Researcher: The target is gamma-glutamylcyclotransferase from a Gemmatimonadota bacterium.

Target sequence: MMKPPVLYHGSQDKTSRLEPRPAGGVGPDGDQLTAVYATHLKNIAIAFSLPIRPIGEGCSFGLDLGIERPEDLNEYIEPRIDLEVGSLDLDRPGYVYVLPSDAFEPVDPWQWASSEPVEPVEVIEIDPKRYAHWIRDRRRPGFASP

Starting minibinder sequence: MKRKLSKEDIRRVKVIPEMLKKGEYAFYVFIVDKDGKEYLFTYESRGGFDEDSFAKALEKALEELSR

Every structure and binding effect here is computed, not measured.

The first trial swaps M19K in the binder's first strand and R46K in a loop. What happens?

Modeller: The pair scores below the starting design. Binder M19 lies against target P54 and G56 and makes backbone hydrogen bonds with G58 and C59, while binder R46 only grazes target G24 and G25. The variant cannot be placed reliably, so its contacts are unknown. Lysine may suit the proline surface less than uncharged methionine does, but the swaps are not separated. The start remains the working design.

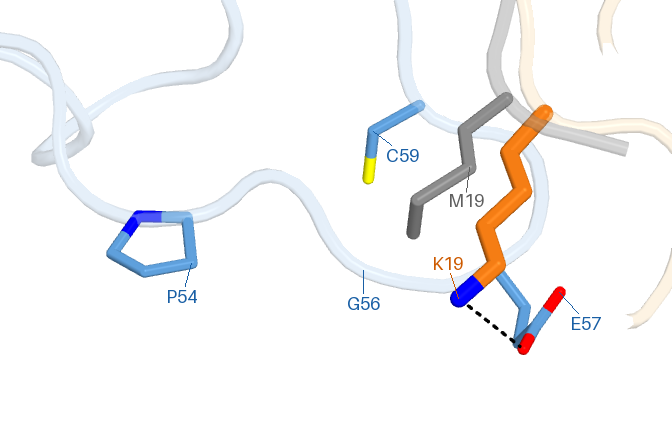
M19K near target P54, G56 and C59, with the old side chain gray, the new one orange and target residues blue. These views use one predicted model apiece and draw its polar contacts as dashes; the discussion ignores those that don't recur across predictions.

Researcher: What about K7L in a binder loop, with S53A in the helix?

Modeller: Predicted binding is weaker, so neither is kept. Binder K7 rests on target P109, and binder S53 hydrogen-bonds to the backbone of target G24. Alanine lacks serine's hydroxyl, which could explain the loss, though there is no dependable new pose and either swap may be responsible.

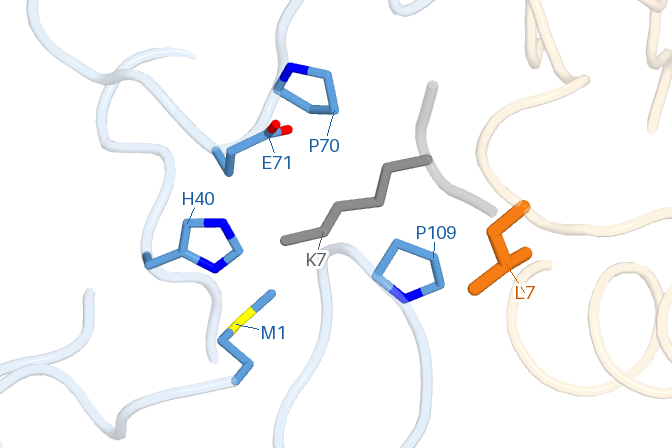
K7L, laid onto the earlier design's pose, near target H40, P70 and P109.

Researcher: And E44D in the binder's third strand, together with L62H in the helix?

Modeller: Predicted affinity falls sharply. Binder E44 shares a backbone hydrogen bond with target G27, and binder L62 leans on target D108. Aspartate could in principle keep that bond but favors strands less, and histidine is more polar than leucine. With the variant's placement uncertain, the cause stays open.

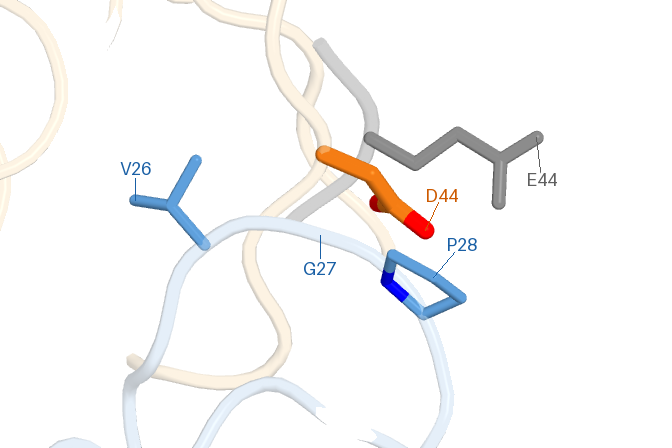
E44D, overlaid on the earlier pose, beside target V26, G27 and P28.

Researcher: How does the binder fare with the loop swap I10K plus M19R?

Modeller: It is expected to be a much weaker binder, and no clear pose emerges. Binder I10 touches target W110, and binder M19 covers target P54. Both swaps put a positive charge where a nonpolar side chain meets a ring, a plausible cost that cannot be assigned to either alone.

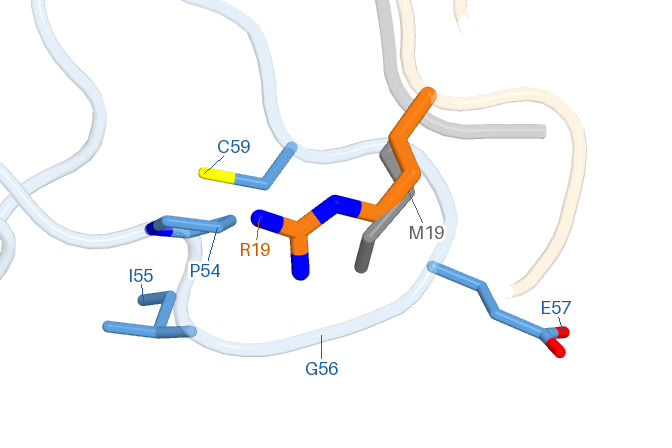
M19R, superimposed on the earlier pose, near target P54, G56 and C59.

Researcher: What does P17A do by itself in the binder's first strand?

Modeller: Predicted binding is about the same. Alanine keeps the backbone hydrogen bond to target F61 but loses proline's packing against it. Elsewhere, binder K60 gains contact with target G27, while binder E18 leaves target G58. The proline ring seems dispensable, but without a gain the working design keeps it.

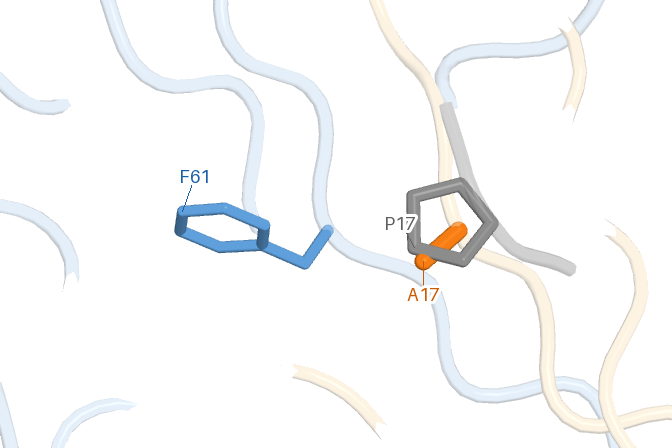
P17A beside target F61.

Researcher: Suppose the binder's helix takes E59R.

Modeller: That variant is predicted to bind worse. Binder E59 hydrogen-bonds to target Y37 and sits against V107. Glutamate can accept a bond from the tyrosine hydroxyl, whereas arginine is longer, positive and mainly a donor. That mismatch is an inference, since arginine's contacts are unresolved.

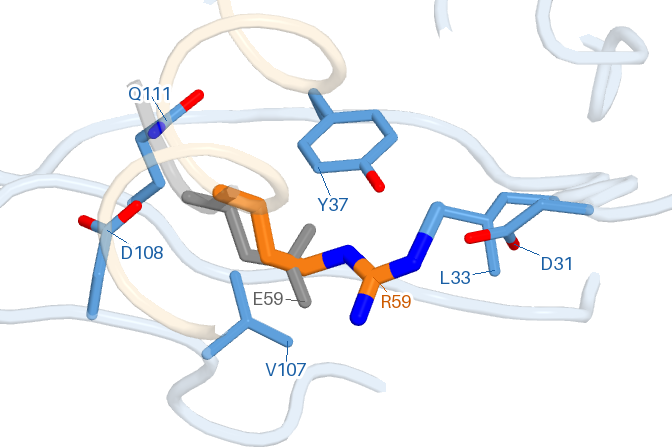
E59R among target Y37, V107, D108 and Q111.

Researcher: What comes of K21L in the binder's first strand?

Modeller: It scores far below the working design, with no trustworthy pose. Binder K21 only brushes target E57. Losing a positive charge near that glutamate might matter, but so faint a contact does not explain so large a drop.

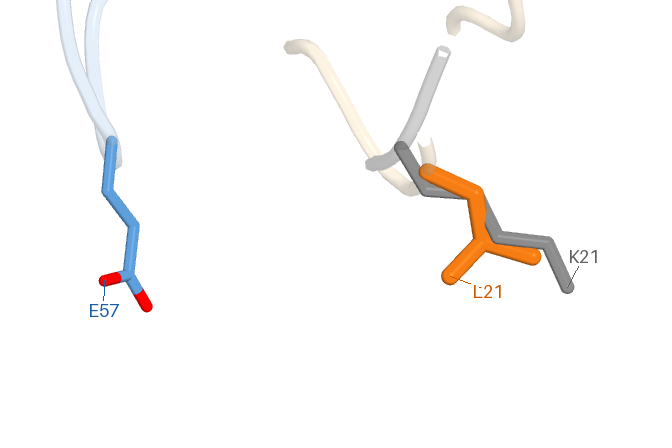
K21L next to target E57.

Researcher: And E51I in the binder's helix?

Modeller: Predicted binding is much weaker. Binder E51 fits against target H9 and F48 and hydrogen-bonds to the backbone of G10. Isoleucine's branched hydrocarbon side chain cannot make that bond. The new arrangement is uncertain, but the result suggests this site needs a polar tip as well as packing.

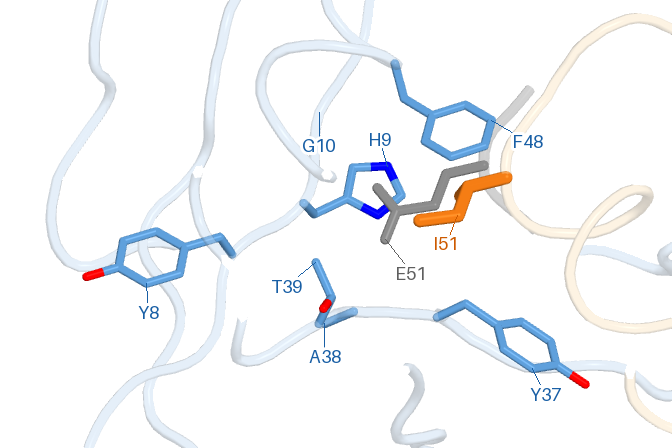
E51I surrounded by target H9, G10, Y37 and F48.

Researcher: What if the binder's first strand takes both I16F and P17D?

Modeller: Predicted affinity drops steeply, and the binder has no settled placement. Beforehand, binder I16 contacts target G62 and F143, and binder P17 pairs with target F61. Phenylalanine may crowd its site, or aspartate may sit badly beside an aromatic ring. Since alanine is tolerated at 17, merely losing proline is an unlikely cause.

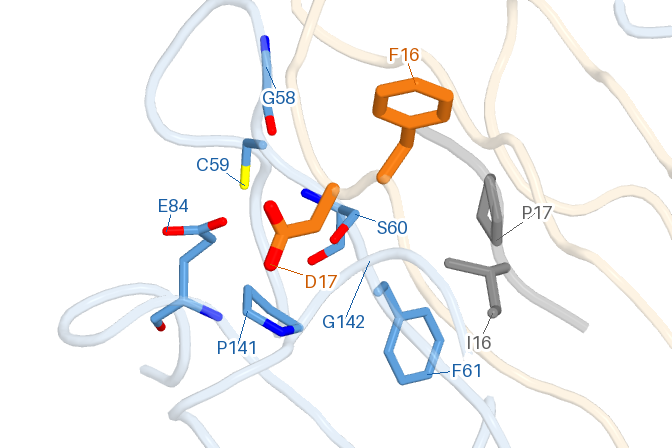
I16F and P17D, laid onto the earlier pose, near target S60, F61 and P141.

Researcher: How about V13Y in that strand, with L58W in the helix?

Modeller: This is expected to be a weaker binder. Binder V13 pairs its backbone with target L65 and nestles among L65, I67 and W110. Binder L58 also meets target W110, along with Q111. Two larger rings could overfill the space around that tryptophan, though no reliable structure shows a clash.

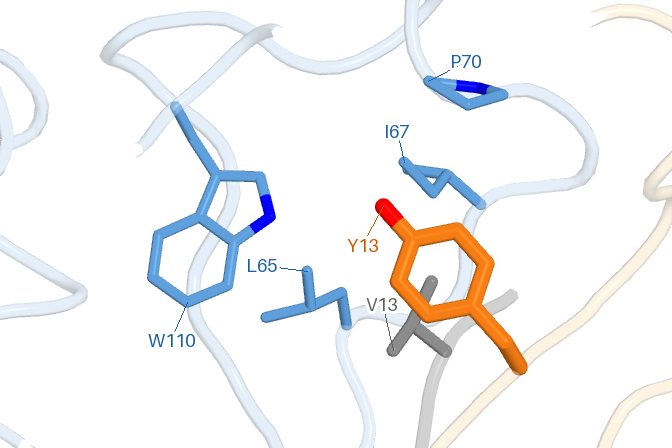
V13Y near target L65, I67, P70 and W110.

Researcher: What follows from the binder loop swap F49V combined with L58F?

Modeller: The pair is predicted to bind far worse, so the working design is still the start. Binder F49 spans target I52, P54, C59, S60 and F61. Valine is probably too small to cover that largely nonpolar patch, but added bulk at binder position 58 may also contribute. The variant's own contacts cannot be read with confidence.

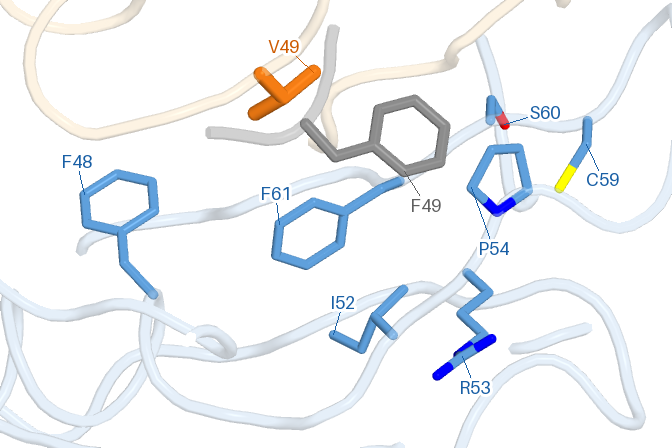
F49V, overlaid on the earlier pose, facing target I52, P54, S60 and F61.

Researcher: And K7L again, this time with E51Q?

Modeller: Predicted affinity rises greatly, and both swaps enter the working design. Binder L7 still rests on target P109. Binder Q51 keeps glutamate's contacts with target H9 and F48 and its bond to the G10 backbone. Meanwhile, binder P17 loses its backbone bond to target F61, so the contacts do not explain the gain.

Glutamine may preserve hydrogen bonding while avoiding the cost of burying a charge, and leucine may suit the proline surface. K7L also appears in a losing pair, which hints at E51Q, but neither swap is tested alone.

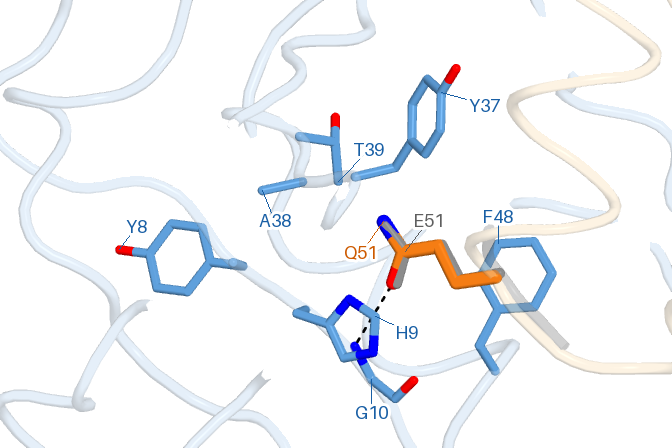
E51Q among target H9, G10, Y37 and F48.

Researcher: From there, what do D50Y in the binder's loop and the adjacent Q51L do?

Modeller: They score far below the new working design and are dropped. Binder D50 forms a salt bridge with target R21, and binder Q51 bonds to the backbone of target G10. Tyrosine lacks the charge and leucine the polar tip. No firm pose is available and either loss could matter, though the result agrees with E51I.

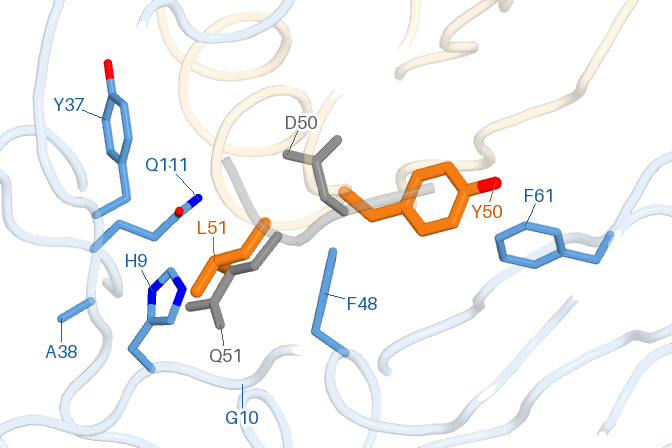
Q51L and D50Y near target H9, G10, Y37 and F48.

Researcher: What about V13F alone in the binder?

Modeller: Predicted binding is weaker, so valine stays. Phenylalanine keeps the backbone bond to target L65 and the packing with L65 and W110, and also reaches I67. Farther along the strand, however, binder K14, E18 and M19 lose contact with target G62, S60 and G56, respectively. The larger ring may gain its local contact by shifting the rest of the strand.

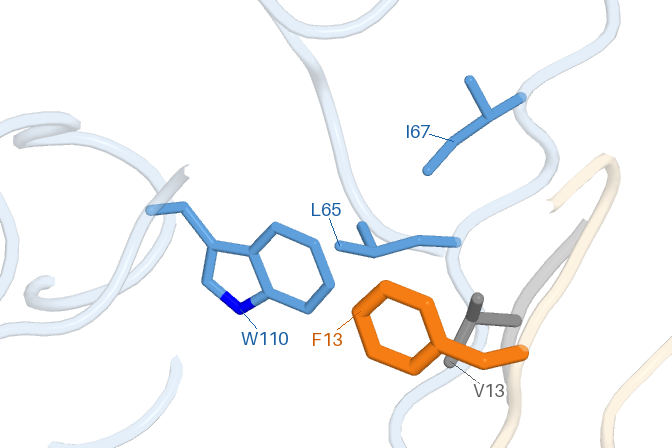
V13F against target L65, I67 and W110.

Researcher: How does P17A fare in this working design?

Modeller: Now it is predicted to bind better, and it is carried forward. Here binder P17 touches target F61 without a backbone hydrogen bond, and alanine trades that touch for the bond. Binder F49 also gains contact with target S60. On the other hand, binder V13, K14 and E18 lose packing with target L65, G62 and S60, respectively, and K14 comes near the like charge of target R136.

Alanine fits a strand more readily than proline. It may help here because there is a missing bond to restore, whereas the starting design already has it.

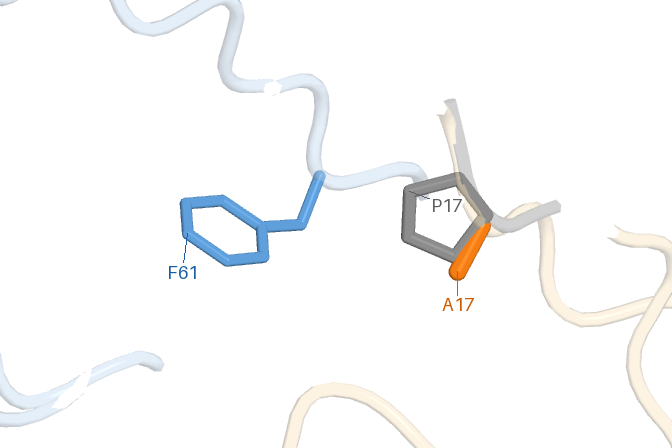
P17A alongside target F61.

Researcher: What happens with E44R in the binder's third strand?

Modeller: Predicted affinity is essentially unchanged, and glutamate stays. Arginine makes the same backbone hydrogen bond with target G27. A contact made through the main chain plausibly explains why reversing the charge matters so little.

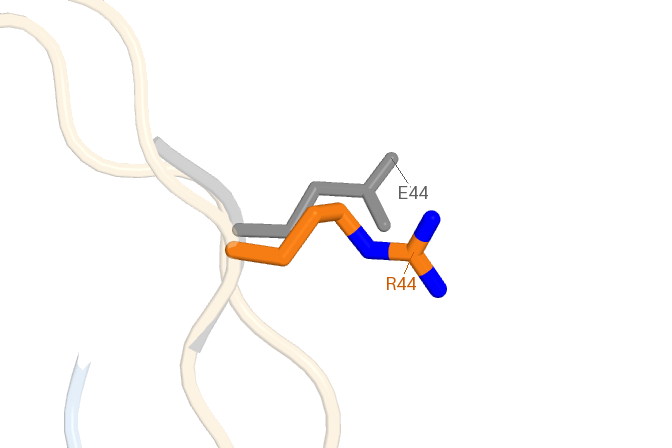
E44R, with no target residue close enough to be drawn.

Researcher: And Y28R in the binder's second strand?

Modeller: It scores about level with the working design and is not adopted. Binder Y28 lies against target F143, whereas arginine finds no steady partner. Binder V13 and F54 gain packing with target L65 and L63, respectively, which may offset the loss.

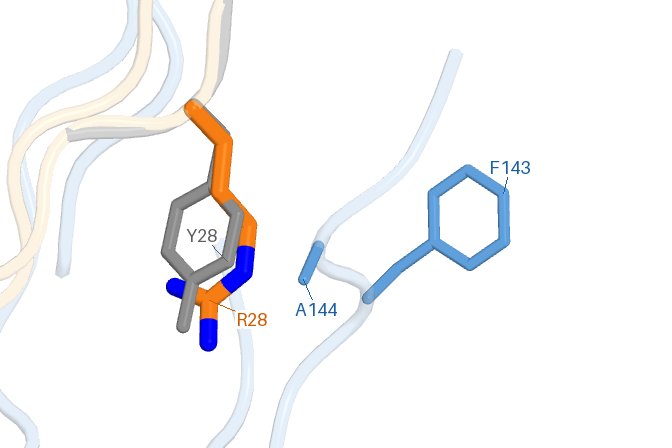
Y28R near target F143 and A144.

Researcher: Which design comes out best overall?

Modeller: The one carrying K7L, P17A and E51Q. Its predicted binding is far stronger than the start's, and its interface is modelled with confidence.

Final sequence: MKRKLSLEDIRRVKVIAEMLKKGEYAFYVFIVDKDGKEYLFTYESRGGFDQDSFAKALEKALEELSR

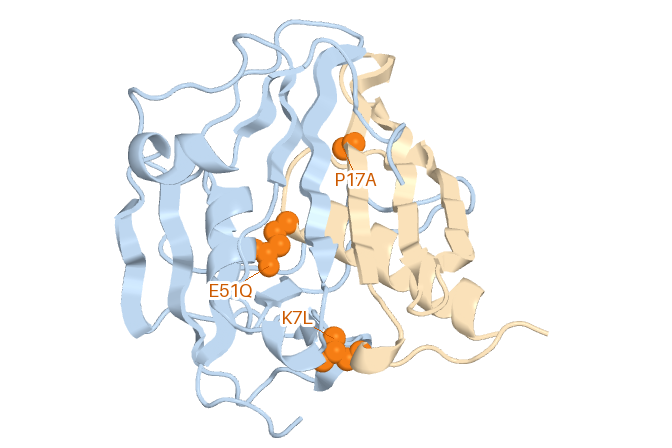
The whole final complex, with the target pale blue, the binder pale orange and the side chains changed by K7L, P17A and E51Q as orange spheres.

Researcher: So what does this target want from a binder?

Modeller: The predictions favor a binder strand, residues 11 to 19, that pairs its backbone with the target strand running from G58 to I67. Along it, they favor compact valine at 13 and, once L7 and Q51 are present, alanine at 17. Binder R12 and K14 add salt bridges to target D64 and D82, though neither is varied.

In the binder's helix, the favored residue at 51 is polar and able to bond to the backbone of target G10, with glutamine, alongside leucine at 7, doing best. Binder E59 supplies a hydrogen bond to target Y37. The modelled interface also uses aromatic binder F49 and F54 against target F61, binder L58 against target W110, and the backbone of binder residues 44 and 46 along the target's G25 to G27 loop.

Single swaps argue against isoleucine at binder position 51, phenylalanine at 13, arginine at 59 and leucine at 21. With less certainty, because the swaps come in pairs, the predictions also disfavor positive charge at 10 or 19, aspartate at 17, a small side chain at 49, aromatic bulk at 16 or 58, and losing the polar groups of D50 or S53.